Recognition of an archaeal glyoxalase-family protein by a minibinder

A surface that mixes aromatic rings with charges of both signs poses a double problem: a binder must cover the nonpolar patches without stranding the polar groups between them. Such a site, built of strands and loops, lies on this archaeal member of the glyoxalase/bleomycin resistance protein/dioxygenase superfamily. Every structure and binding outcome described here is computed rather than measured.

Target sequence: MGLFYTSIRARDLKKSVDFYTKRMGMKVVERWSPVPGEKIVNLLSKDTGQRLRIMWYSKECEWYEPYKKGSEMDHLVFDVDDARKEYDRLVKNGAKAATKLFERPGMAMGFVKDPDGIWVGVRSEEGRKKK

Starting binder, 65 residues: QRFRLVYDRARRMLTITSDRGEVFTLQLLKDRAVLREGDEVLLENDDAKEAKRFYRAFADFFSYN

Modelled complex:
Amino acid sequence: MGLFYTSIRARDLKKSVDFYTKRMGMKVVERWSPVPGEKIVNLLSKDTGQRLRIMWYSKECEWYEPYKKGSEMDHLVFDVDDARKEYDRLVKNGAKAATKLFERPGMAMGFVKDPDGIWVGVRSEEGRKKK
Amino acid sequence: QRFRLVYDRARRMLTITSDRGEVFTLQLLKDRAVLREGDEVLLENDDAKEAKRFYRAFADFFSYN
């Protein structure tokens, strides 16, 4: 089990990407625009292998949500061997479910909330090996 | 697994096709985000205030390889 990525929302994508690349030394490894008005930038710290995903939404995008202090921390995702097992263990031990588990042959994903309400995903995919 | 994403703005609906030919839809309604396979609801948000957050979490998942 290990932290796969941290995902944040940014109010100004260019300023945020500039900060994490120019000031903090991360590298852009992917840019993605799944739908109009949404932009995603995946960053990597090569020295540590840590991944940061920056999500940005225009105010015209249907998925835009106004920011409140702290809402920039959107979610964490952990890569696990068996997401059904880990999800069930977390809920049994008192974690509040954020979603039910999405489950298909050879993969699963779902979210719980940590004690502070941060969404924490557990995901598993058969045939994908952790590096 | 790999997913191909196609967005229908009028319906606020993301169509998700796996590399095995499975087809899912993730649709944002007023207080609901609903993940379906065909007519079957697989998942939806439990808290009406979290519909957009539910949507982002699963859209994000389907957009990773």

The binder meets the site with a helix and several strands and loops. Each mutant is compared with the parent sequence, the best design up to that point.

1. The model says that R53I and F54R together greatly weaken the interface. In the parent's helix, R53 makes a salt bridge and a backbone hydrogen bond with target D74 and lies against W119, while F54 rests on target T99. The mutant has no reliable pose. Losing an ion pair and putting charge in place of a ring could both be costly.

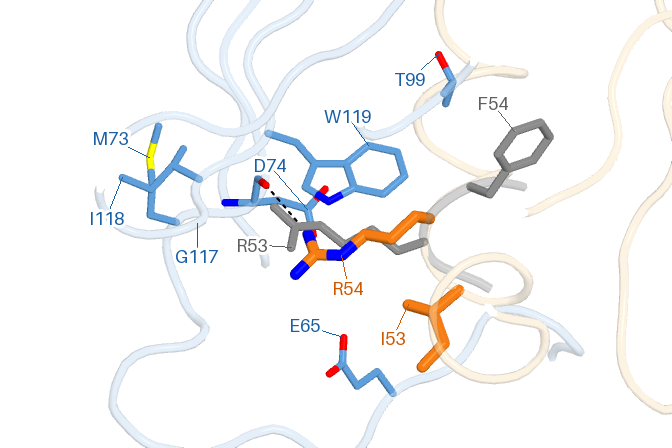
R53I and F54R near target D74, T99 and W119, with old side chains gray, new ones orange and target residues blue. These views use one predicted model apiece and draw its polar contacts as dashes; some don't hold up in repeat predictions, and the text doesn't count them.

2. Carrying E37K, the binder is predicted to hold the target more strongly than its parent does. This strand position gives up a salt bridge with target R104, and the lysine finds no lasting partner. Elsewhere, binder R2 gains a salt bridge with target E125, but the contacts offer no clear explanation. E37K enters the parent sequence.

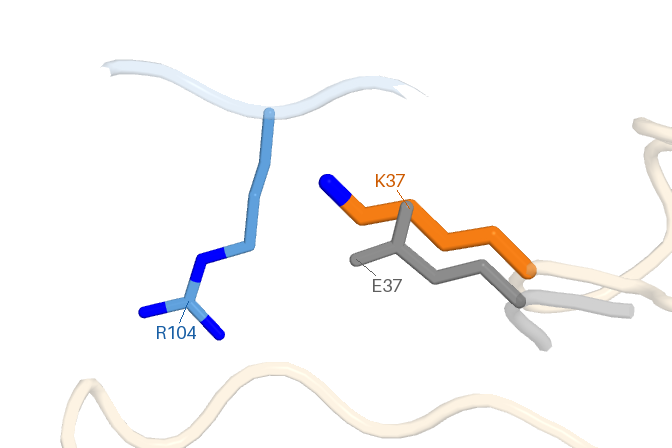
E37K beside target R104.

3. The predicted effect of F24Y with S63G is unfavorable. Either ring at strand position 24 lies against target F102. In the helix, S63 hydrogen-bonds to target W32 and touches P34, whereas glycine only grazes E30 and W32. The lost bond and glycine's poor helix propensity are plausible causes, though the paired mutations cannot be separated.

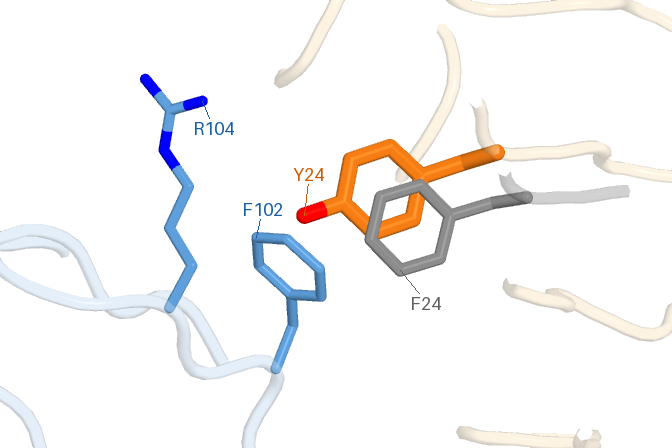
F24Y beside target F102 and R104.

4. Where R53H is made, predicted affinity slips. Histidine keeps the hydrogen bond to the backbone of target D74 and the contact with W119. Being shorter and mostly neutral, it probably complements this acidic spot less well than arginine.

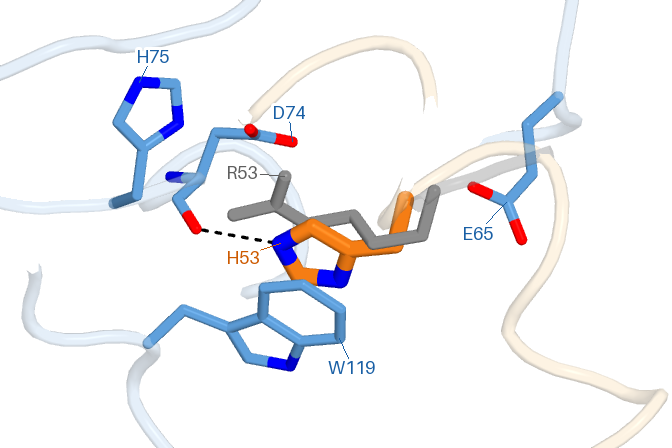
R53H among target E65, D74, H75 and W119.

5. For Y64H, the computed verdict on binding is unfavorable. Y64, in the binder's terminal loop, touches target F4, E30, W32 and R128 and hydrogen-bonds to E30. Histidine retains W32 and bonds to target R53 instead, which apparently does not repay the loss of tyrosine's broader fit.

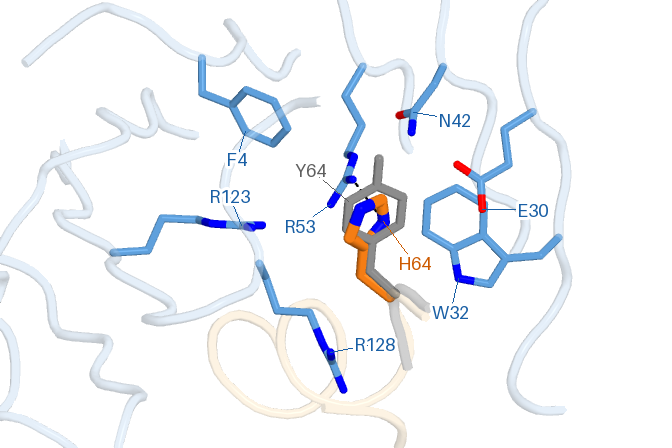
Y64H near target F4, E30, W32, R53 and R128.

6. The A59V mutant is predicted to bind about as well as the parent. Alanine at this helix position makes no steady contact, while valine reaches target P34. The added nonpolar contact brings no evident benefit, and the parent keeps alanine.

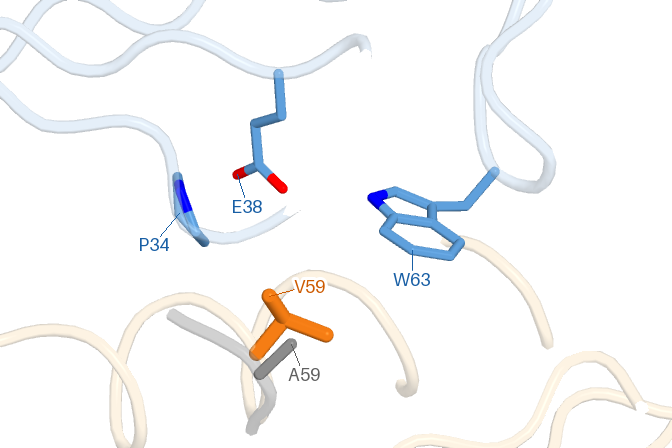
A59V near target P34, E38 and W63.

7. In the model, L28E with L35S severely weakens the interface. These strand leucines cover target W63 and F102, respectively, and the mutant cannot be placed with confidence. Carboxylate and hydroxyl groups are likely poor substitutes for hydrocarbon against these rings, although neither mutation is tested alone.

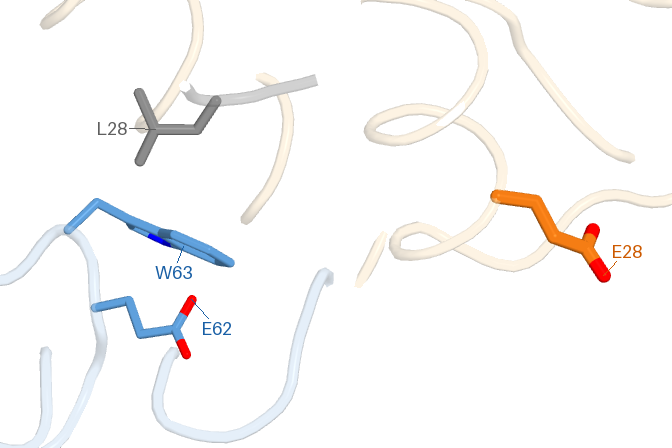
L28E, laid onto the parent's pose, beside target E62 and W63.

8. With E50Y, the binder forms a much weaker predicted interaction than the parent. The loop glutamate pairs with target K113 and lies against W119. Tyrosine preserves only the W119 contact, suggesting that the negative charge is what this position chiefly contributes.

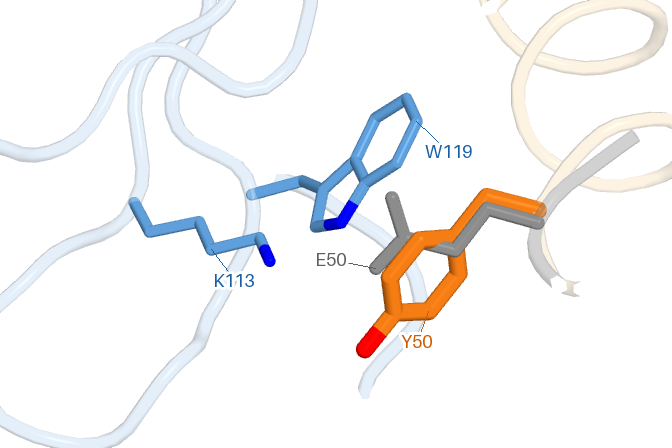
E50Y beside target K113 and W119.

9. The computed effect of R9G with R20Y is strongly unfavorable. Both positions lie in loops. R9 forms a salt bridge with target E62, while R20 hydrogen-bonds to the backbone of target P105 and sits against the like-charged R104. Neither replacement keeps a steady contact, and the cost cannot be assigned to one of them.

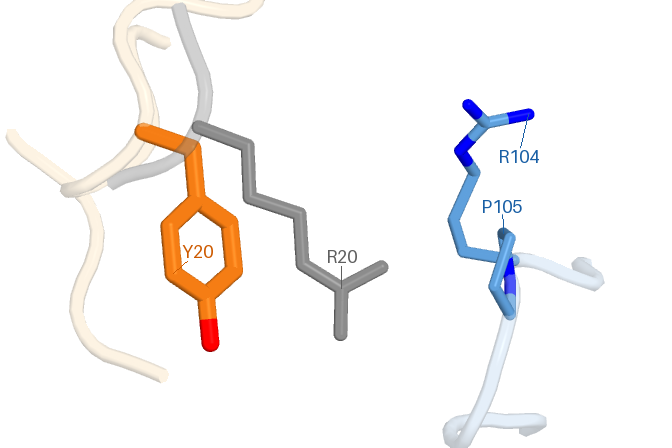
R20Y near target R104 and P105.

10. When R2F and L14Q are made together, modelled affinity falls. Loop residue R2 pairs with target E125, which phenylalanine merely brushes. Strand residue L14 rests on target V35, which glutamine scarcely reaches. An ion pair and a hydrophobic contact thus fade together, and either loss may matter.

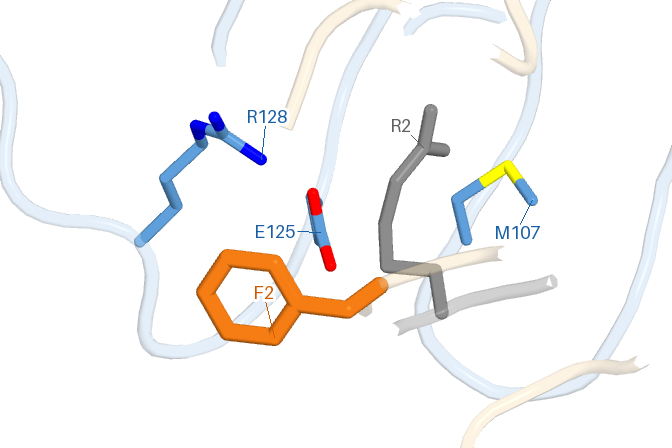
R2F near target M107, E125 and R128.

11. The predicted verdict on L28V is unfavorable. Valine still touches target W63, but the shorter, β-branched side chain may fit the ring less well. The salt bridge from binder R9 to target E62 also disappears, so the cause need not be local.

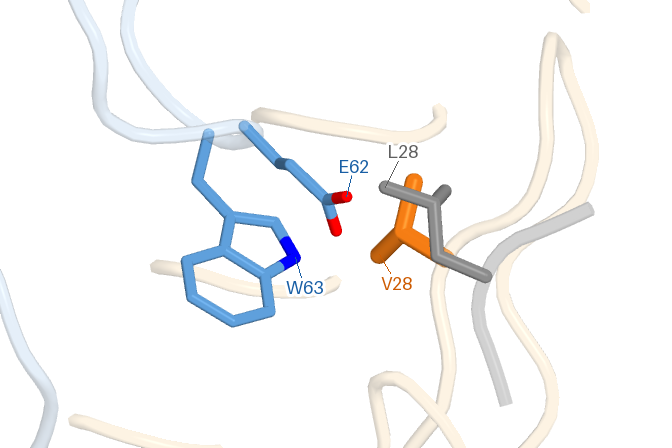
L28V beside target E62 and W63.

12. Set against the parent, the mutant with F3D and D19H is a weaker binder in the prediction. Strand position 3 trades contact with target M107 for a salt bridge with R104, while loop position 19 has no steady contact before or after. The new ion pair may not compensate for the lost nonpolar cover, but a contribution from D19H cannot be excluded.

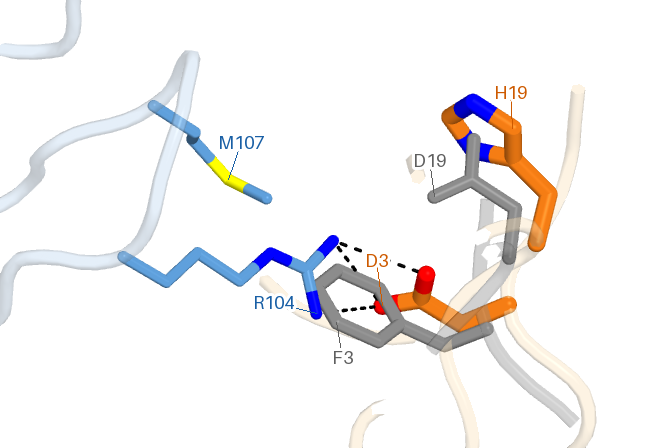
F3D and D19H near target R104 and M107.

13. According to the model, K52R with Y64F weakens the interface. At helix position 52, arginine keeps lysine's contacts with target W63 and E65, but its hydrogen bond goes to the backbone of target E62 instead of target Y64. Binder F64, lacking a hydroxyl, loses the bond to target E30 and settles against target F4, Y5 and R53.

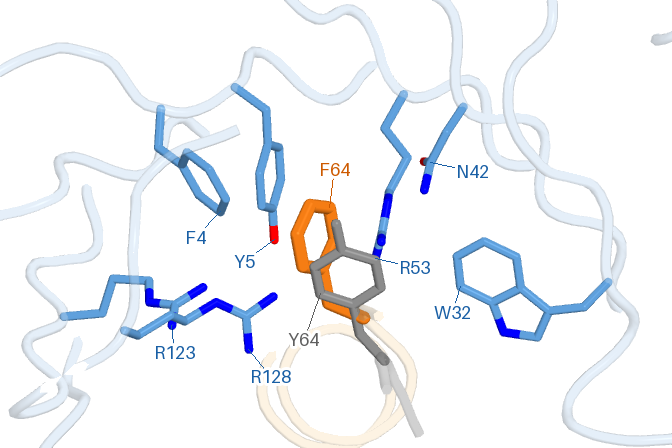
Y64F near target F4, Y5, W32 and R53.

14. Carrying Y64F alone, the binder is predicted to interact far more weakly than the parent. The ring leaves target F4, E30, W32 and R128 and touches only target R53, while binder S63 loses its hydrogen bond to target W32. Together with Y64H, this suggests that tyrosine's hydroxyl holds the ring in place by bonding to E30. The contacts do not explain why the loss is milder alongside K52R.

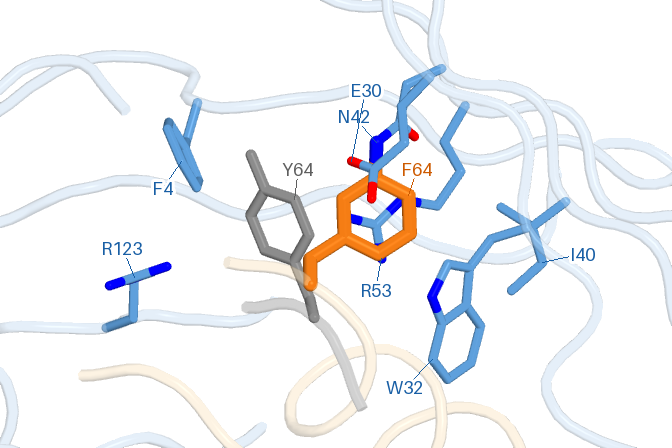
Y64F near target F4, E30, W32 and R53.

15. The predicted effect of R20M with Y55F is favorable. Methionine gives up the hydrogen bond to target P105 and only skims R104, but it removes a positive charge from beside that arginine. In the helix, F55 lies against target W63 as tyrosine did, and neighboring binder R56 gains a hydrogen bond to target Y57. Relief of repulsion may help, though R20Y also removes that charge and fares poorly in combination with R9G. Neither mutation can be credited alone, and both join the parent sequence.

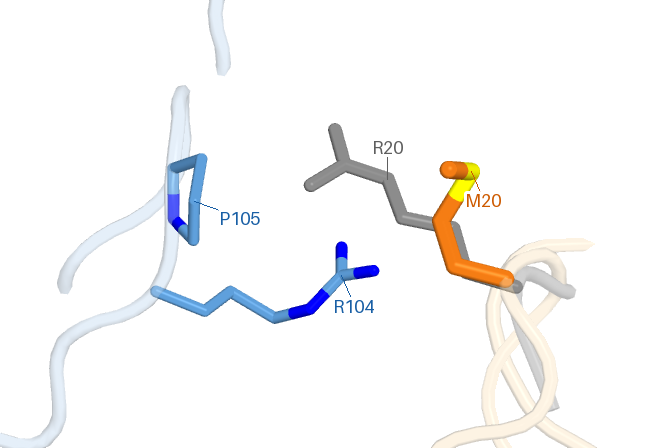
R20M near target R104 and P105.

16. Where R53Y is made, predicted affinity drops sharply. Tyrosine keeps the backbone hydrogen bond to target D74 and the contact with W119, but cannot form the salt bridge. Isoleucine, histidine and tyrosine all lack arginine's full positive charge, which this position therefore appears to need.

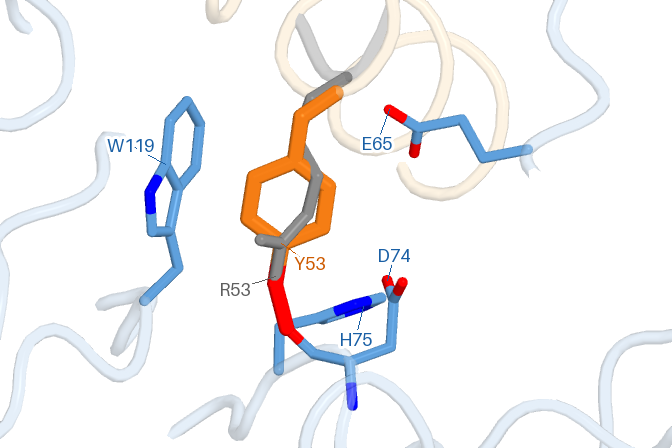
R53Y among target E65, D74, H75 and W119.

The best design carries R20M, E37K and Y55F. It has a confidently modelled interface and is predicted to bind far better than the starting sequence.

Final sequence: QRFRLVYDRARRMLTITSDMGEVFTLQLLKDRAVLRKGDEVLLENDDAKEAKRFFRAFADFFSYN

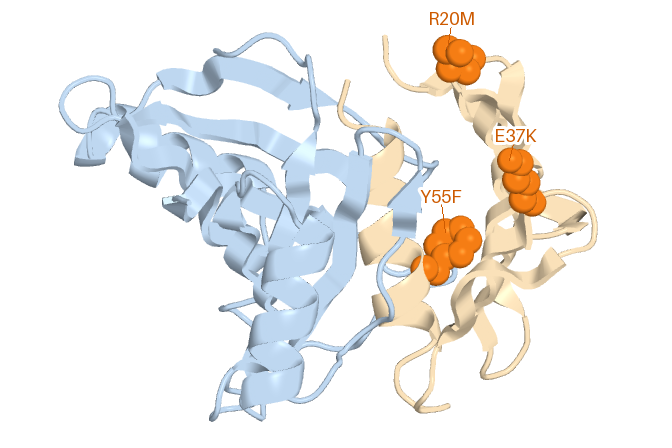
The final complex, with the target pale blue, the binder pale orange and the side chains that differ from the start as orange spheres.

The predictions favor a binder that covers this target's exposed rings and places specific polar groups around them. The clearest preferences, each supported by single mutations, are arginine at binder position 53 for target D74, glutamate at 50 for target K113, tyrosine at 64 for target E30 and W32, and leucine at 28 for target W63. The modelled interface also sets binder F24, L35, L43, F61 and F62 around target F102, and binder R56 between target E65 and D74, though these residues are not varied singly.

The predictions disfavor replacing the charges at 50 and 53 with aromatic rings, removing the hydroxyl at 64 and shortening the leucine at 28. Paired mutations give weaker grounds for keeping positions 3, 14, 35 and 54 nonpolar and for retaining binder R2 and S63. Extra contacts are no guarantee of improvement: valine at 59 adds one without predicted gain, and the favored design does without the salt bridge from position 37 to target R104.